# Design review: a minibinder for a winged helix-turn-helix regulator

The target is a winged helix-turn-helix transcriptional regulator from Actinomycetota.

Target sequence: MKDPPPPDAREPAPTAAAPTPRQWTFLTNHGHVLICLSRNPDARIRDVAAQVGITERAAQGILSELEADGYVTKVKRGRRNRYRIHREQTFRHPAEDSHPVGDLLEIFTTRK

Starting binder: SLAEEYARKAQESLNEALKLQEQGASNDDVEDAFDDAGFYANKYINNAYDKREAYYLYSYIEYQKEKFRELVAAQ

Here is the predicted structure of the unmutated complex.
Amino acid sequence: MKDPPPPDAREPAPTAAAPTPRQWTFLTNHGHVLICLSRNPDARIRDVAAQVGITERAAQGILSELEADGYVTKVKRGRRNRYRIHREQTFRHPAEDSHPVGDLLEIFTTRK
Amino acid sequence: SLAEEYARKAQESLNEALKLQEQGASNDDVEDAFDDAGFYANKYINNAYDKREAYYLYSYIEYQKEKFRELVAAQ
């Protein structure tokens, strides 16, 4: 099969996160993705996107940023991806940076 | 360069996804290879000085993944 013509070379529009009905939440989508991965370290990108309520492109972008900043490491188990979260890494905002992200995740990973 | 390394990893993962498809590997294995390709293509976008080729590669990966998912849905 012949390759399709390349898409338009310009930068695509950023994919907006799906907002809650009230237009704001206490956590950013980076926090939501971390929580998702802590519950399902073997998650596929489509599963992360569906659970957080964002596009796969947005989820890929967030995952790339989390990995680049040292919050997750992508590892292989056979052909399957597994995500190790570095719970010792601190929050980035100065209001929060005395705590490791593991403190946030503990709140949400001890429930059914 | 770092961007070139991510481009290489994205292309390798895309090629693996297409090879697995052709060989009749499980849908999960093919999906996992496409996830790898997307992951490295995003890193390529983020690290490339001239982003034009990085967006082309990402879009081509999405195109191939969508075709794969359409075939799976038709089963």

All structures and binding effects here are computational predictions, with no experimental measurements behind them.

Trial 1. The binder changes from S to D at position 59 in helix 3, where serine rests against target P7. Predicted binding is about the same, so the starting design remains the current lead. D59 forms a salt bridge with target R57, but binder Y56 leaves target P7 and A9, and binder F39 loses a backbone hydrogen bond to target Q60. Gain and losses may cancel.

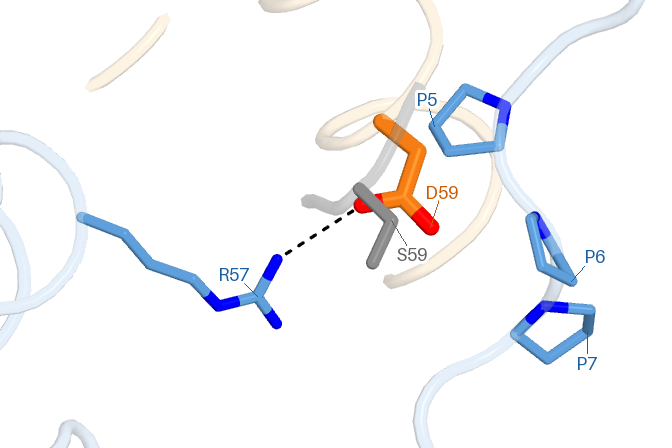
S to D at position 59 near target P5, P6, P7 and R57, with the old side chain gray, the new one orange and target residues blue. Dashes in these pictures mark polar contacts in a single prediction; only those that persist from model to model count as bonds in the text.

Trial 2. Helix 3 takes E to L at position 62 and R to K at position 69. E62 grazes target R57, while R69 pairs with target E56 and lies near the like-charged target R46. Together the mutations yield a much looser predicted binder, and both are dropped. No reliable pose emerges, and their effects cannot be separated here.

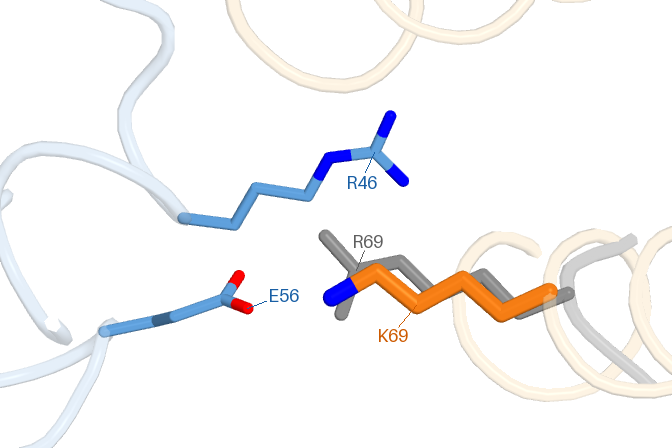
R to K at position 69, overlaid on the earlier pose, with target R46 and E56.

Trial 3. The mutation is E to R at position 31 in helix 2, where glutamate forms a salt bridge with target R46. The computed verdict is greatly reduced binding, and E31 stays. The variant cannot be placed confidently, plausibly because charge reversal turns attraction to R46 into repulsion.

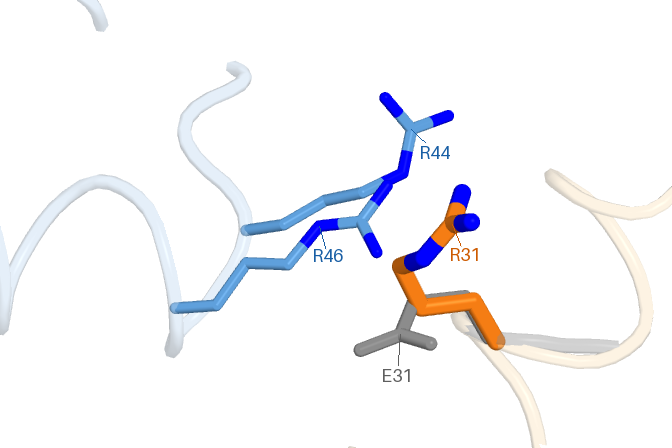
E to R at position 31, overlaid on the earlier pose, with target R44 and R46.

Trial 4. Helix 2 takes G to L at position 38 and F to Y at position 39. G38 scarcely reaches target Q60, while F39 lies against target L63, E67 and K74 and makes a backbone hydrogen bond to Q60. The prediction places the pair above the current lead, and both are carried forward. L38 packs against Q60, and Y39 hydrogen-bonds to E67 while still packing against E67 and K74. Binder D28 also gains a salt bridge with target R46. Filling space and adding a hydroxyl could each help, but neither is tested alone.

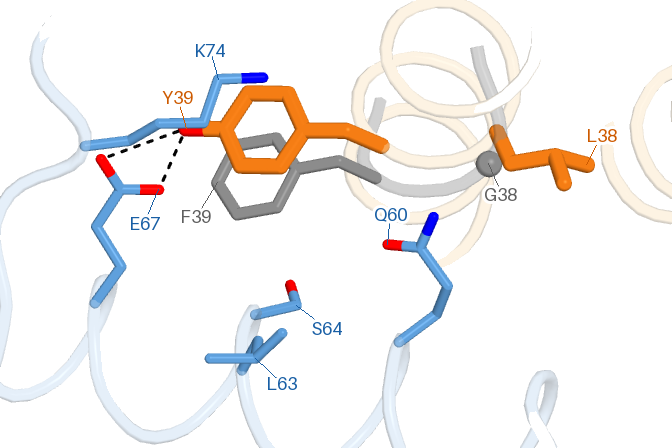
G to L at position 38 and F to Y at position 39, with target Q60, L63, S64, E67 and K74.

Trial 5. The mutation is D to H at position 28 in helix 2, where aspartate lies against target R44 and pairs with both R44 and R46. It seems strongly unfavorable to predicted binding and is discarded. No dependable pose is found. A largely neutral ring probably cannot replace a carboxylate shared by two arginines.

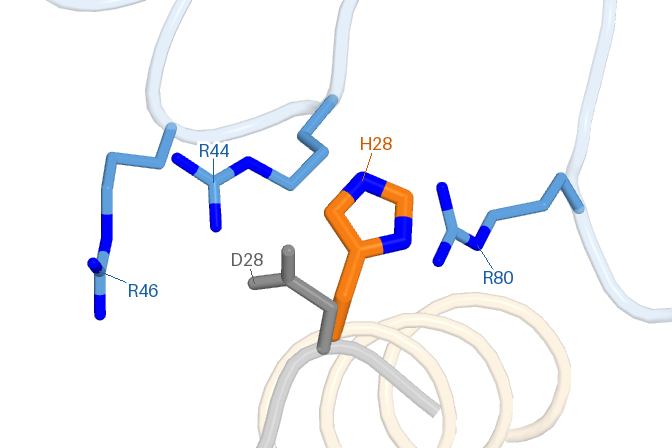
D to H at position 28, with target R44, R46 and R80.

Trial 6. Helix 2 takes D to W at position 32 and K to H at position 43, whose original residues form salt bridges with target R44 and E67, respectively. For this pair, predicted binding is much lower, and neither is kept. W32 lies against target R44, R80 and N81, while H43 meets target S64, E67 and A68, hydrogen-bonding to E67. The added packing apparently fails to repay two lost salt bridges, though each mutation's share is unknown.

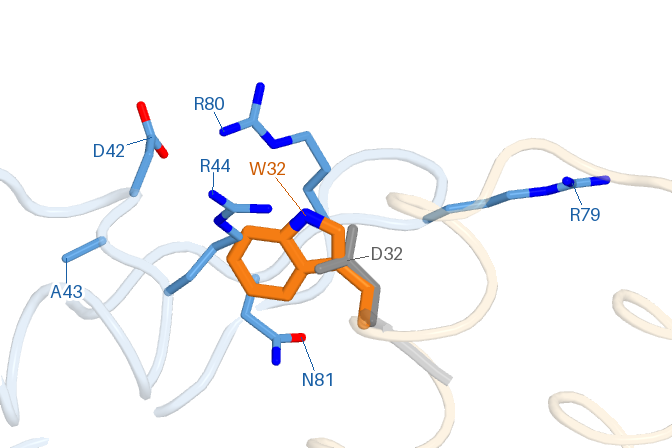
D to W at position 32, with target residues including R44, R79, R80 and N81.

Trial 7. The mutations are L to F at position 38, which packs against target Q60, and K to R at position 43, which pairs with target E67. They are predicted to make the design bind far worse, leaving the current lead in place. F38 still meets Q60, but R43 only brushes target S64, E67 and A68. The missing salt bridge may contribute, although either mutation could be responsible.

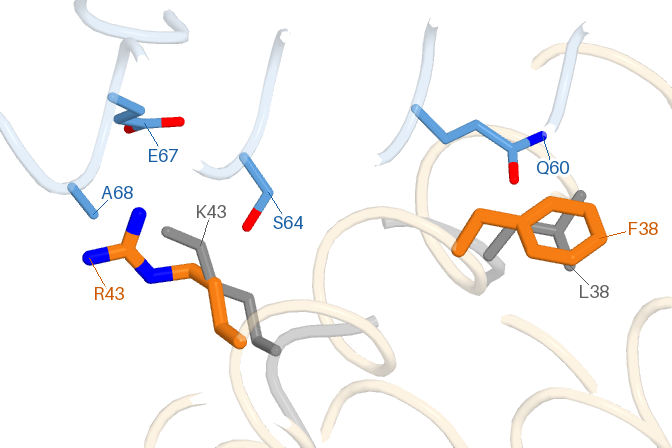
L to F at position 38 and K to R at position 43, with target Q60, S64, E67 and A68.

Trial 8. The mutation is D to F at position 36 in helix 2, where aspartate pairs with target K74 and K76 and hydrogen-bonds to target N81. Applied to the current lead, it yields a much looser predicted binder and is rejected. The pose becomes uncertain, suggesting that a bulky nonpolar ring fits poorly among these polar strand residues.

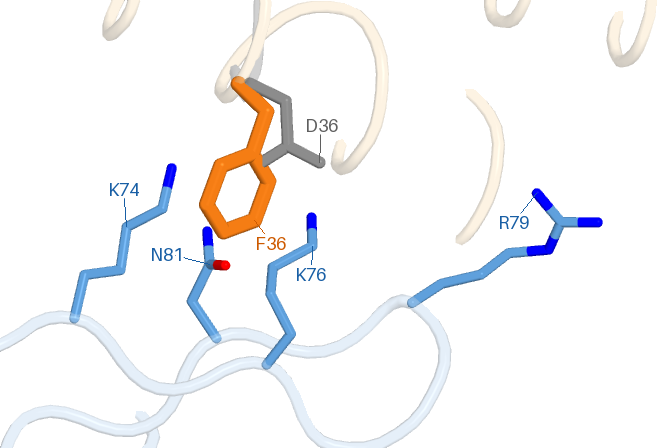
D to F at position 36, overlaid on the earlier pose, with target K74, K76, R79 and N81.

Trial 9. R to K at position 69 returns on its own, replacing an arginine paired with target E56. The computed verdict is essentially unchanged binding, so R69 stays. Lysine keeps the salt bridge, and either base seems adequate. This points toward the position 62 mutation as the problem in trial 2, although the background differs.

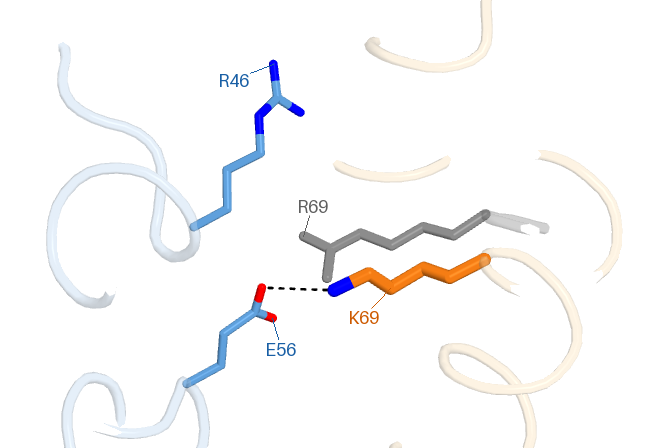
R to K at position 69, with target R46 and E56.

Trial 10. The mutation is D to N at position 36, the contact for target K74, K76 and N81. The prediction places it about level with the current lead, which is retained. N36 hydrogen-bonds to K74 but loses both lysine salt bridges, and binder D28 loses its bridge to target R44. The contacts alone do not explain this tolerance; small size and polarity may matter more than charge at position 36.

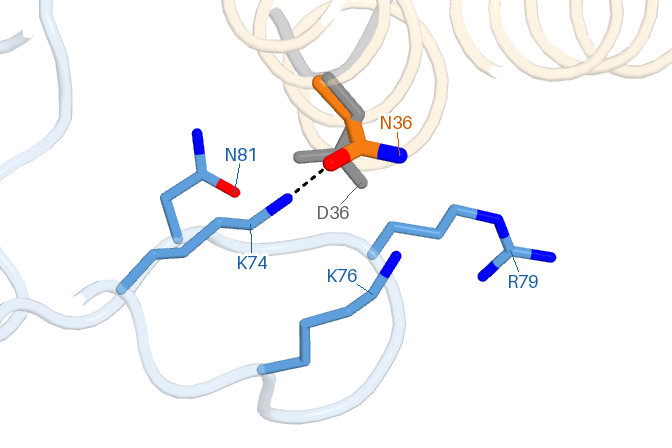
D to N at position 36, with target K74, K76, R79 and N81.

Trial 11. The mutation is D to E at position 28, which bridges target R44 and R46. It appears unfavorable to predicted binding, and D28 stays. E28 touches R44 but forms neither salt bridge. Since charge is preserved, the extra methylene probably misplaces the carboxylate.

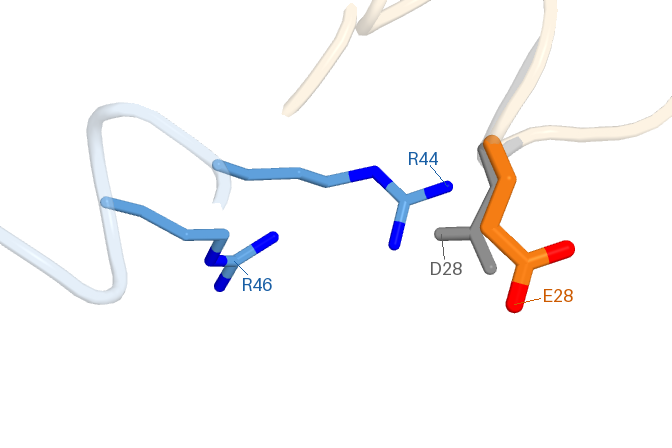
D to E at position 28, with target R44 and R46.

Trial 12. L to F at position 38 is tried alone, replacing the leucine against target Q60. Predicted binding is lower, so L38 remains. F38 still packs against Q60, but binder E31 loses its packing and salt bridge with target R46, perhaps because the larger ring shifts helix 2. The drop is smaller than in trial 7, suggesting that arginine at position 43 adds a cost there.

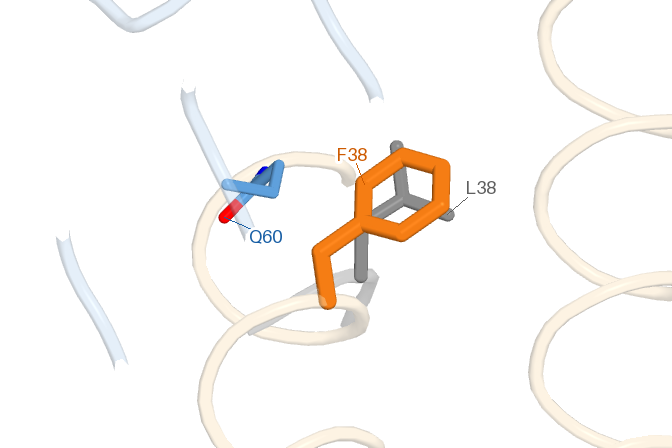
L to F at position 38, with target Q60.

Trial 13. The mutations are L to I at position 20 in helix 1, which rests against target R79, and D to Q at position 36, which engages target K74, K76 and N81. The design is predicted to bind far worse, and both are dropped. No trustworthy pose results. Given trial 10, lost charge alone is an unlikely cause; glutamine's length or isoleucine's branching might be at fault.

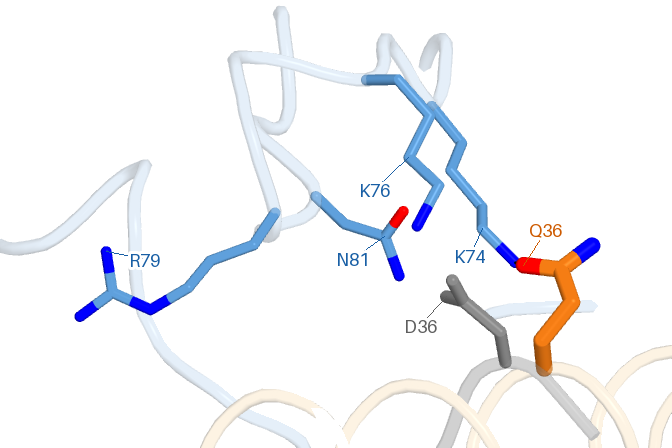
D to Q at position 36, with target K74, K76, R79 and N81.

Trial 14. The mutations are E to D at position 31, which packs and pairs with target R46, and Y to F at position 56, which just reaches target P7. They yield a much looser predicted binder and are not kept. D31 retains the salt bridge without the packing, and F56 lies against target P6. These modest changes do not readily explain so large a drop.

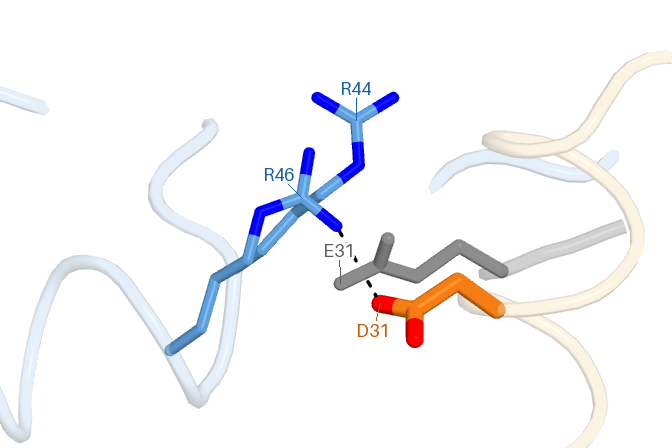
E to D at position 31, with target R44 and R46.

Trial 15. The mutation is D to T at position 28, the partner of target R44 and R46. The computed verdict is sharply reduced binding, and aspartate stays. T28 touches R44 without either salt bridge, and binder E31 no longer packs against R46. Alongside histidine and glutamate, this suggests that the site needs both aspartate's charge and its length.

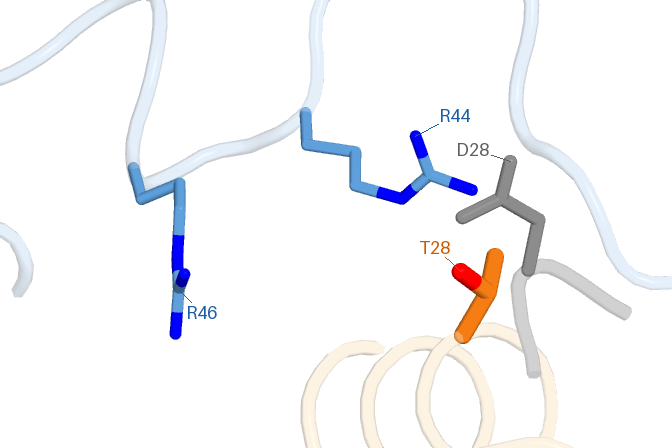
D to T at position 28, with target R44 and R46.

Trial 16. S to D at position 59 is tried again, now in a design where serine has no consistent target contact. The prediction places it above the current lead, and it is carried forward. D59 pairs with target R57 as in trial 1, but nothing is lost elsewhere, which probably lets the salt bridge count as a net gain.

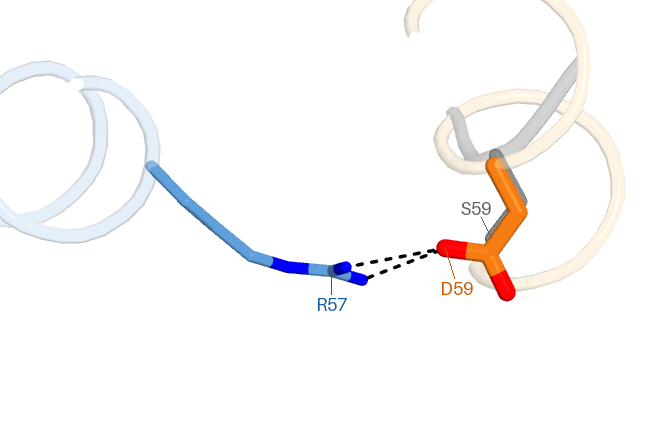
S to D at position 59, with target R57.

Trial 17. The mutations are N to D at position 42, which skims target Q60, G61 and S64, and E to R at position 62, now paired with target R57. The combination seems strongly unfavorable to predicted binding and is discarded. D42 hydrogen-bonds to S64, R62 brings positive charge beside R57, and binder D35 loses its backbone hydrogen bond to Q60. Repulsion at R57 is a plausible cause, though neither mutation is isolated.

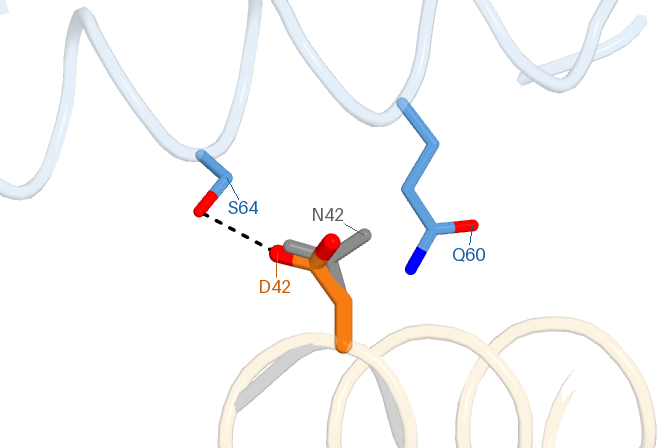
N to D at position 42, with the old binder overlaid on the new pose, near target Q60 and S64.

The best design comes from trial 16 and carries G to L at position 38, F to Y at position 39 and S to D at position 59. It is predicted to bind far better than the starting design, with a confidently modelled interface.

Final binder: SLAEEYARKAQESLNEALKLQEQGASNDDVEDAFDDALYYANKYINNAYDKREAYYLYDYIEYQKEKFRELVAAQ

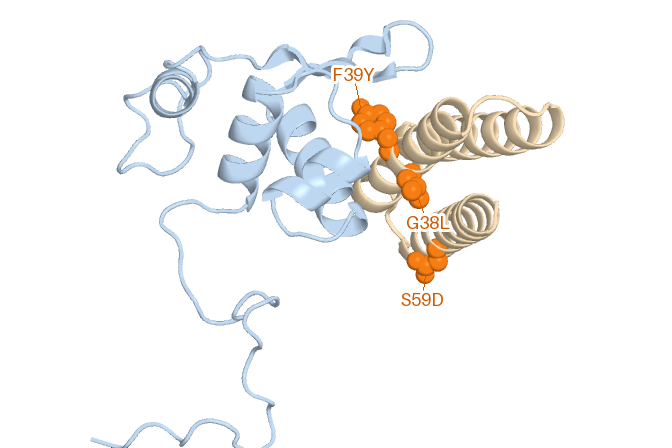
The final complex, with the target pale blue, the binder pale orange and side chains that differ from the start as orange spheres.

The predictions favor a binder whose helix 2 presents well-placed acids to the target's basic residues: D28 for R44 and R46, E31 for R46, and D32 for R44. Binder position 36, facing target K74, K76 and N81, accepts a small polar side chain, D or N. Further along, the favored arrangement is binder L38 against target Q60, with binder Y39 and K43 engaging target E67. On helix 3, the predictions favor acids at positions 59 and 62 for target R57, and either R or K at position 69 for target E56.

They argue against positive charge facing the target's arginines, aromatic rings at binder positions 36 and 38, and even conservative replacement of D28. The preferences at binder positions 32, 39, 43 and 62 are less certain, because they rest on paired mutations.